Mutational analysis of a minibinder against a YafQ family toxin

The target is a type II toxin-antitoxin system YafQ family toxin from Acinetobacter radioresistens.

Target sequence: MRFRDENRAVLPQLSDYTKEFLADWQRLSRSGGYDMGRLKEVIILMIAHDELLGAEWVDHALSGNPWKNCGELHVDGNFLLIYRIETLSKFKMVILVHTGAYSELFK

Starting 73-residue minibinder: DDDDEKYIYEFLVQAYKILYKLFKDDGEDEETAEKAIFELIYLVLEKLNKEGGNFSKEEIYKLFEKVRKENKR

A model of the two together, with the target as the first chain:
């Protein structure tokens, strides 16, 4: 299917992650209780689209400190991916900030 | 189509960079991880139908190899 925008081409999302995300990632990988394959798939899906993923991912904005400018995606049930949108000049970048169970992230 | 190929190339660049960085930081075997990265990226492309029916798995792999060589550290 051809990918089009009437005014300009849609490009994949720039991305990176924090040291906190990496620590969460490593903790979850060692635990064995999380679908790390699905998390990788979600990250790739975010890169493929500028828009939020479909309703199945329950993507929505977070509020309050320390979650300013953050959103959350449900990788699976209570398994979350927390990200931040940063805009520099004309660039929009998705920064992966945390991942884990809801209870772990929002104590 | 040239626009489709450009999008797929840029998508491969961004997906490869973040996954390769994660793999390297996680300390996994490089050869195994790079094979897994390609297969995961291709699987997602199939699900998104981003190929539009214009690119084979082999053509995507050739683009992936170009991205890997140009962006590997």
């Amino acid at each position: 299917m051809r990918f089009r925008d009437e005014n300009r081409a849609v490009l994949p999302q720039l991305s990176d992650y924090t040291k906190e995300f990496l620590a969460d990632w490593q903790r979850l990988s060692r635990s064995g209780g999380y679908d790390m394959g699905r998390l990788k798939e979600v990250i790739i899906l975010m890169i493929a689209h500028d828009e939020l993923l479909g309703a199945e991912w329950v993507d929505h904005a977070l509020s309050g400190n320390p979650w300013k400018n953050c959103g959350e995606l449900h990788v699976d049930g209570n398994f979350l991916l927390i990200y931040r949108i940063e805009t520099l000049s004309k660039f929009k970048m998705v920064i992966l900030v945390h991942t884990g169970a809801y209870s772990e992230l929002f104590k | 189509d040239d626009d489709d190929e450009k999008y797929i190339y840029e998508f491969l660049v961004q997906a490869y960079k973040i996954l390769y960085k994660l793999f390297k930081d996680d300390g996994e075997d490089e050869e195994t991880a790079e094979k897994a990265i390609f297969e995961l990226i291709y699987l997602v492309l199939e699900k998104l139908n981003k190929e539009g029916g214009n690119f084979s798995k082999e053509e995507i792999y050739k683009l992936f190899e170009k991205v890997r060589k140009e962006n590997k550290r």

All structures and binding outcomes described here are computed rather than measured.

As a result of L40Y/K50F, the first candidate is predicted to lose much affinity relative to the starting design, which serves as the template (the best design so far). In the template, binder Leu40 on helix 2 rests against target Lys40 and Ile44, while binder Lys50, in a loop, only grazes target Phe3. The candidate cannot be placed reliably on the target, so its contacts are unknown. Tyrosine may be too bulky for the leucine's site, but the mutations are not tested separately. Neither is kept.

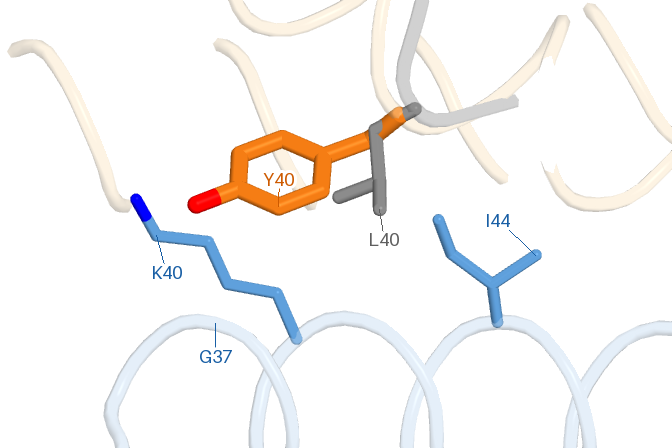
L40Y, laid onto the template's pose near target Gly37, Lys40 and Ile44, with the old side chain gray, the new one orange and target residues blue. Each close-up shows one of several predicted models, with close polar atoms joined by dashes; the text follows the consensus of the predictions, so the two can differ.

The next candidate carries E10S/A15K and is modelled as a far looser binder than the template. On binder helix 1, Glu10 originally lies against target Pro12, and Ala15 is just within reach of target Ile47. No dependable binding mode emerges after mutation. A long, charged lysine plausibly fits poorly beside this nonpolar surface, although the serine may also contribute.

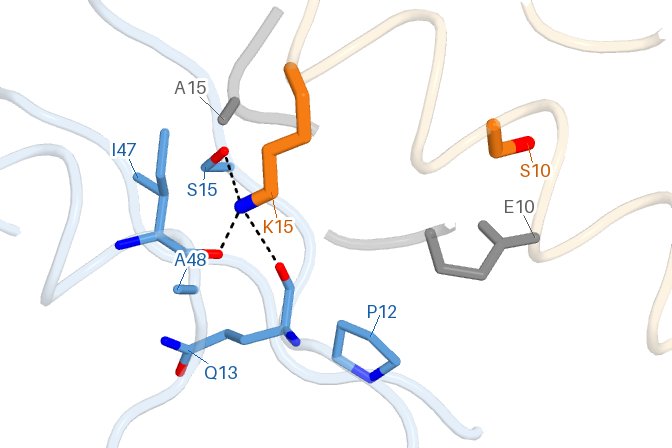
E10S/A15K with target Pro12, Gln13, Ser15, Ile47 and Ala48.

If I18L/D25L is introduced, the template is expected to be outperformed as a binder. Binder Ile18 contacts target Asp16, Tyr17, Ile43 and Leu96, whereas Leu18 keeps Ile43 and turns toward target Ser15 and Ile47. Binder Asp25 touches target Leu22 and hydrogen-bonds to target Tyr17 and, through its backbone, Gln26. Leu25 trades those bonds for packing against target Tyr17, Leu22 and Trp25, which suggests that this largely nonpolar patch suits an aliphatic side chain. Binder Ile8 and Ile60 also gain contact with target Met1. Neither mutation can be credited alone, and both pass into the new template.

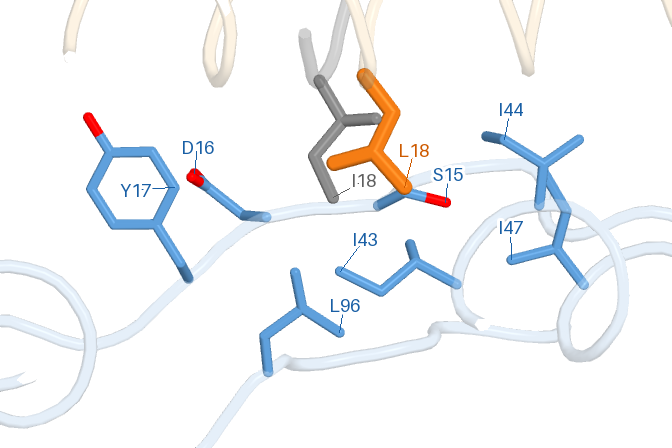
I18L with target Ser15, Asp16, Tyr17, Ile43, Ile47 and Leu96.

Per the model, L22Y/G52D probably impairs recognition of the target severely. Binder Leu22 sits against target Trp25 and Ile43, and tyrosine retains both while adding target Phe21. In the binder loop, Asp52 lacks the glycine's marginal contact with target Arg4. Binder Leu40 gains target Ile44, but binder Asp4 and Ile8 lose packing against the target's first three residues. The larger, more polar ring may sit poorly in this nonpolar site, though the local contacts do not explain the loss. The template stands.

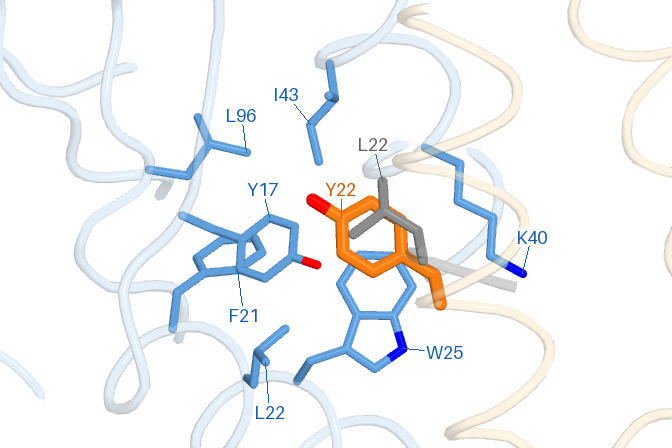
L22Y with target Tyr17, Phe21, Trp25 and Ile43.

As a result of D1N/Y7D, predicted affinity is neither clearly gained nor lost. Binder Asn1 lacks the backbone hydrogen bond that Asp1 makes with target Met1. Binder Tyr7 lies across target Phe3, Arg8 and Leu11 and hydrogen-bonds to the Ala9 backbone, whereas aspartate keeps only the Leu11 contact. Removing the ring at so little cost suggests that its contacts with the target's N-terminal loop contribute little. The mutations are not carried forward.

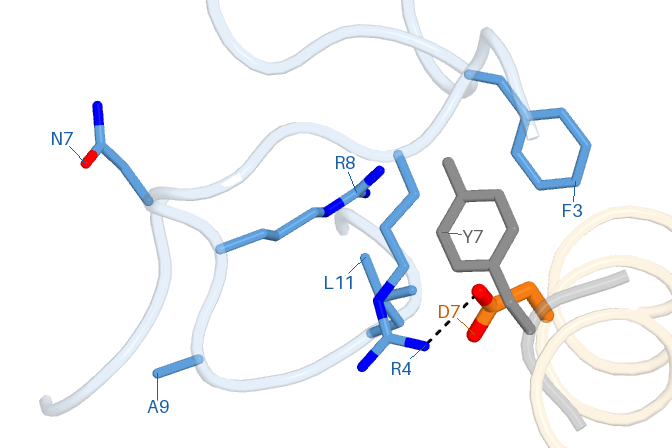
Y7D with target Phe3, Arg8, Ala9 and Leu11.

K21N/I60F is evaluated next, and the resulting candidate is predicted to bind much more loosely than the template. Binder Lys21 forms a salt bridge with target Asp16. The shorter, neutral asparagine loses it, while preserving the contact with target Tyr17 and the hydrogen bond to the target Ser15 backbone. On binder helix 3, Phe60 gives up the isoleucine's contact with target Met1. The binder also shifts, and its Phe11 leaves target Ile44 and Ala48. The missing charge pair is a plausible cause, but an effect of Phe60 cannot be excluded.

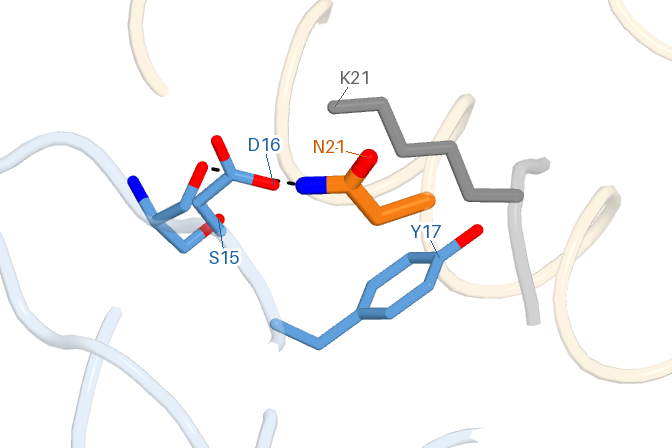
K21N with target Ser15, Asp16 and Tyr17.

If E10P/E59Q goes ahead, the template is expected to remain by far the better binder. Binder Glu10 and Glu59 contact target Leu11 and Met1, respectively, and neither replacement engages the target consistently. Nearby, binder Tyr7 loses target Phe3 and Leu11. Proline cannot donate a backbone hydrogen bond, so it may distort helix 1, which carries most of the interface.

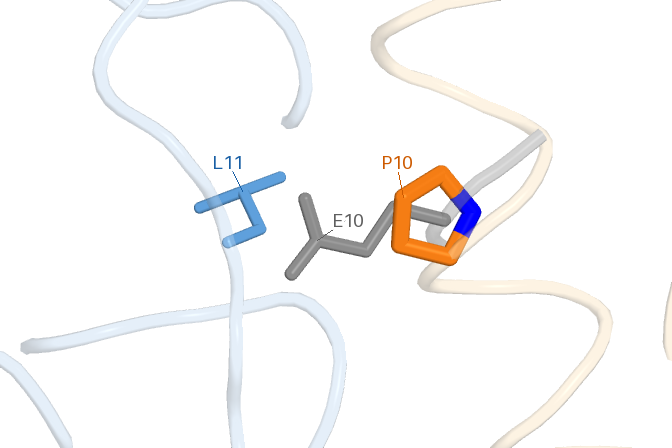
E10P with target Leu11.

According to the model, D4I/I8V probably leaves recognition intact. Binder Asp4 forms salt bridges with target Arg2 and Arg8 and hydrogen-bonds to the Phe3 backbone, but also lies near the negative charge of target Asp5. Binder Ile8 touches target Met1 and Phe3. Neither new side chain holds a lasting contact. Relief of charge repulsion may offset the losses, or these interactions may simply be worth little. The template is retained.

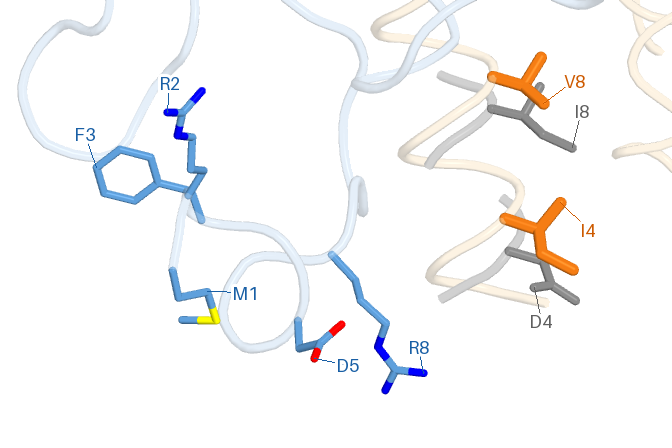
D4I/I8V with target Met1, Arg2, Phe3, Asp5 and Arg8.

With L18W/V44R, computed affinity for the target falls sharply. Binder Trp18 keeps the leucine's contacts with target Ser15, Ile43 and Ile47, adds Asp16, Tyr17 and Leu96, and hydrogen-bonds to Ser15. Binder Val44 covers target Ile44 and Leu45, whereas Arg44 meets target Ala48 instead, and the binder as a whole is displaced. The added contacts thus do not make a better design. The large indole may force the displacement, or the charged arginine may be a poor partner for the nonpolar face of the target helix.

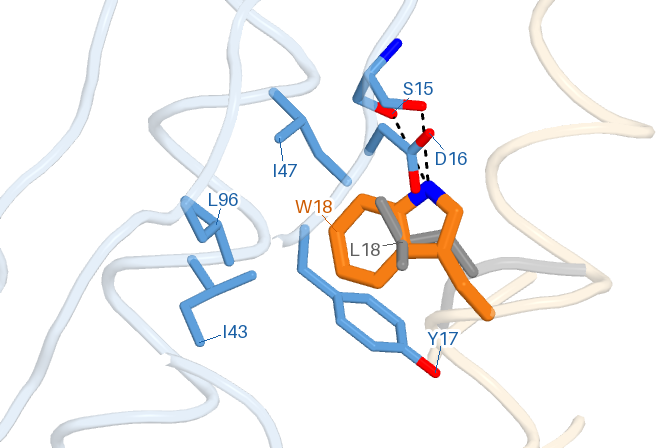
L18W, with the old binder laid onto the new pose, near target Ser15, Tyr17, Ile43 and Ile47.

The candidate bearing D3R/D4K is predicted to bind about as tightly as the template. Binder Asp3 only brushes target Arg8, while Asp4 pairs with target Arg2 and Arg8. After the charge reversals, neither position stays in contact, and the binder repositions, with its Gln14 reaching target Leu14 and its Leu18 reaching target Leu96. Together with D4I/I8V, this suggests that the Asp4 salt bridges are dispensable. The template is unchanged.

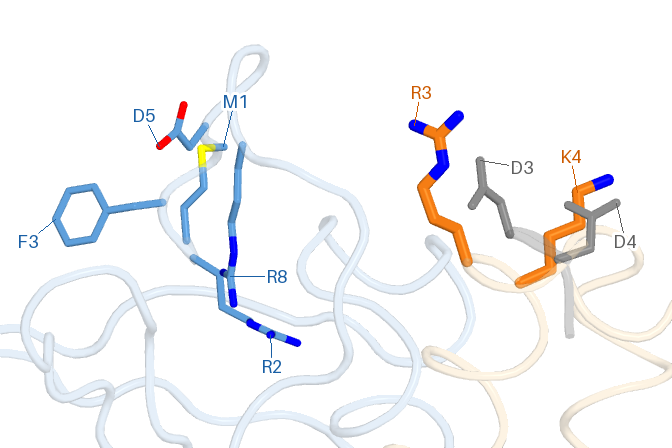
D3R/D4K with target Arg2, Phe3, Asp5 and Arg8.

If D1F/D26Y is applied, the template is predicted to be much the stronger binder. Binder Asp26 packs against and hydrogen-bonds to target Trp25, and forms a salt bridge with target Lys40. Tyrosine keeps only the packing. Binder Phe1 loses the backbone bond to target Met1, and the binder moves, taking its Phe11 off target Ile44. Because the Met1 bond is also lost in D1N/Y7D without evident cost, the polar contacts at position 26 are the likelier explanation.

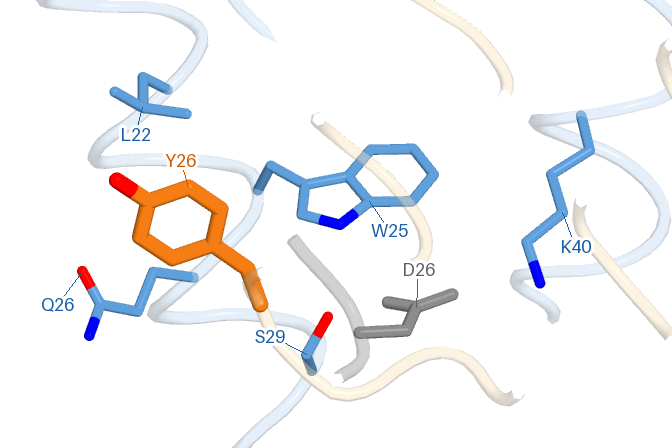
D26Y with target Trp25, Ser29 and Lys40.

Per the model, F11N/D26E probably weakens recognition greatly. Binder Phe11 occupies a nonpolar patch formed by target Leu11, Ile44 and Ala48. Asparagine packs only against Ala48 and hydrogen-bonds to the target backbone at Ile47 and Ala48. Binder Glu26 retains target Trp25 and adds a hydrogen bond to Ser29, but loses the Lys40 salt bridge. The binder settles differently, with its Tyr7 and Ile8 against target His49. The new hydrogen bonds apparently cannot replace the ring's packing, although Glu26 may share responsibility.

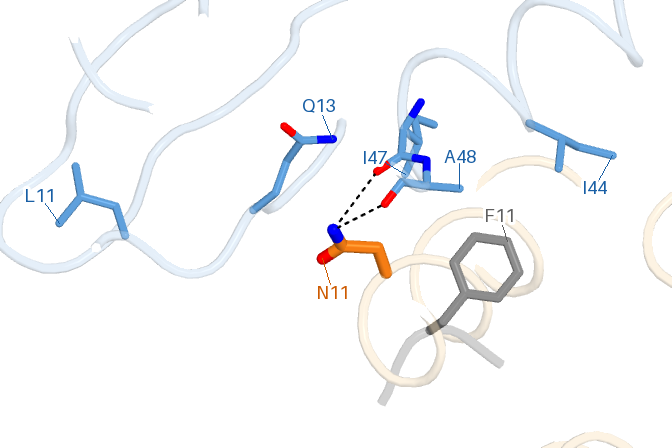
F11N with target Leu11, Ile44, Ile47 and Ala48.

As a result of D1Q/L25F, a large amount of predicted affinity is lost. Binder Leu25 spans target Tyr17, Leu22 and Trp25, whereas phenylalanine contacts target Leu22 and Gln26 and leaves both aromatic residues. Binder Gln1 loses the backbone bond to target Met1, a loss tolerated earlier. The comparison suggests that position 25 depends on shape as well as hydrophobicity, with leucine fitting where a rigid ring does not.

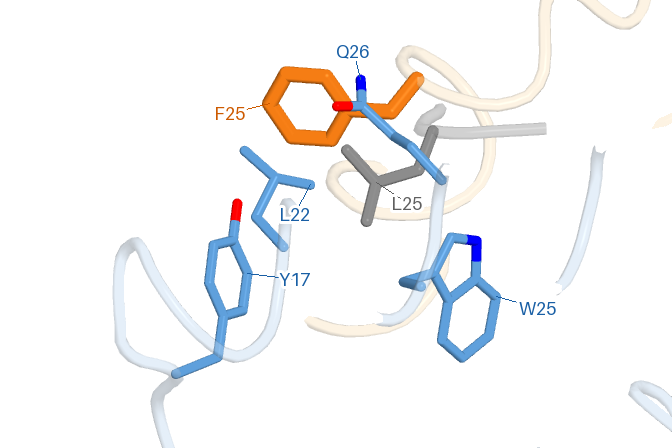
L25F with target Tyr17, Leu22, Trp25 and Gln26.

Q14L/L43Y is examined next, and the candidate is modelled as a tighter binder than the template. Binder Gln14 only skims target Pro12, Gln13 and Ile47, while leucine packs against Pro12 and Ile47. On binder helix 2, Tyr43 rests against target Glu41, which Leu43 scarcely reaches. Binder Leu45 also gains target Met1, and binder Asp4 loses its packing with target Arg2. Both mutations turn marginal contacts into steady ones, so either may supply the gain by covering more surface. This candidate becomes the template.

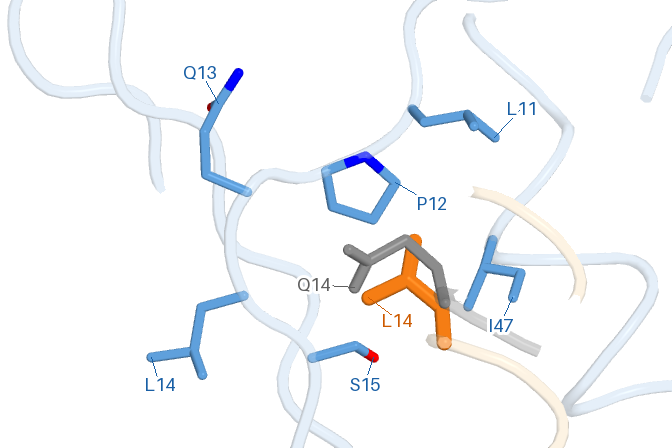
Q14L with target Pro12, Gln13 and Ile47.

If A36D/L48F goes ahead, the new template is expected to be the better binder by a wide margin. Binder position 36 has no persistent target contact as either alanine or aspartate. Binder Phe48 keeps the leucine's contacts with target Leu45 and Ala48 and adds His49. Elsewhere, binder Tyr7 moves from target Arg8 and Ala9 toward Pro12, and binder Asp26 gains a salt bridge with target Lys40. These changes do not readily explain so large a loss; crowding by the ring or destabilization of helix 2 by aspartate is possible.

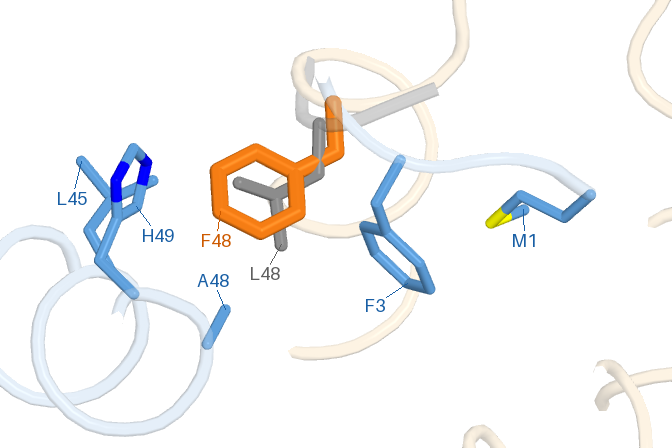
L48F with target Leu45, Ala48 and His49.

The model indicates that V44T/L48F probably impairs recognition severely. Binder Thr44 keeps the valine's contacts with target Ile44 and Leu45 but loses Glu41, and it brings a hydroxyl to a nonpolar surface. Binder Phe48 now touches only target His49, leaving Leu45 and Ala48 as the binding geometry changes. Both candidates containing L48F fare poorly, which points to phenylalanine as a liability here, although it is never tested alone.

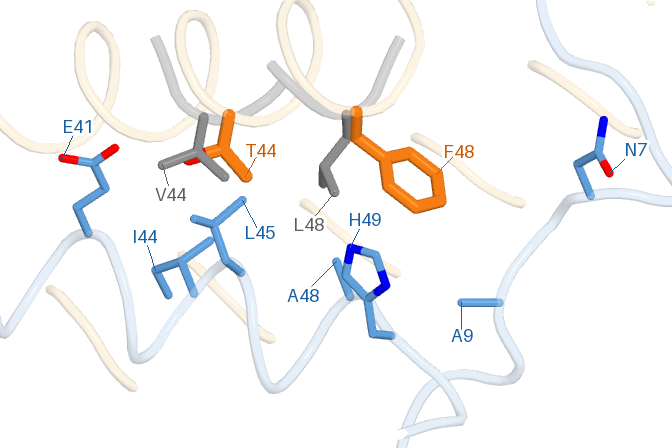
V44T/L48F with target Glu41, Ile44, Leu45, Ala48 and His49.

The best design overall carries Q14L/I18L/D25L/L43Y. It is predicted to bind far better than the starting design, and its interface is modelled with confidence.

Final sequence: DDDDEKYIYEFLVLAYKLLYKLFKLDGEDEETAEKAIFELIYYVLEKLNKEGGNFSKEEIYKLFEKVRKENKR

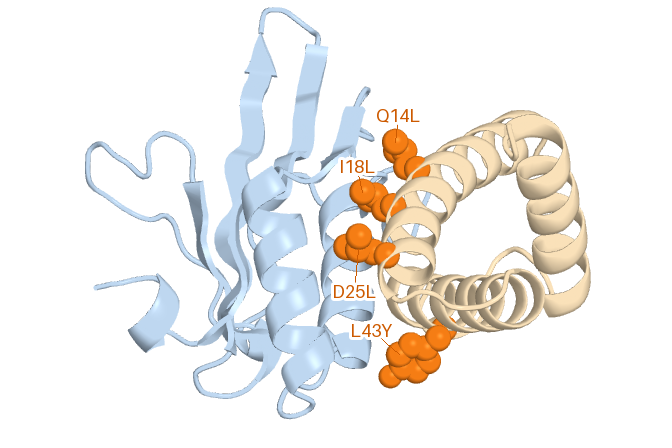
The final complex, with the target pale blue, the binder pale orange and the Q14L/I18L/D25L/L43Y side chains as orange spheres.

The predictions favor a binder that covers the nonpolar face of the target helix at Ile44, Leu45, Ile47 and Ala48. Binder Phe11, Leu14, a small Ala15, Leu18 and Leu19 do this from helix 1, and Val44 and Leu48 from helix 2. Binder Leu22 and Leu25 extend the aliphatic surface over the patch around target Tyr17 and Trp25, while binder Leu40 and Tyr43 lie against target Glu41. At the edges, the favored design has matching polar groups: binder Lys21 pairs with target Asp16, binder Lys47 with target Glu41, and binder Asp26 hydrogen-bonds to target Trp25 and Ser29. Binder positions 3, 4, 7 and 8, which face the target's N-terminal loop, appear to tolerate change.

Because the mutations come in pairs, the individual liabilities are inferences. The predictions disfavor larger aromatic residues in place of the binder's leucines at 18, 22, 25, 40 and 48, polar or charged residues at 11, 15 and 44, replacement of Lys21 or Asp26, and proline within helix 1.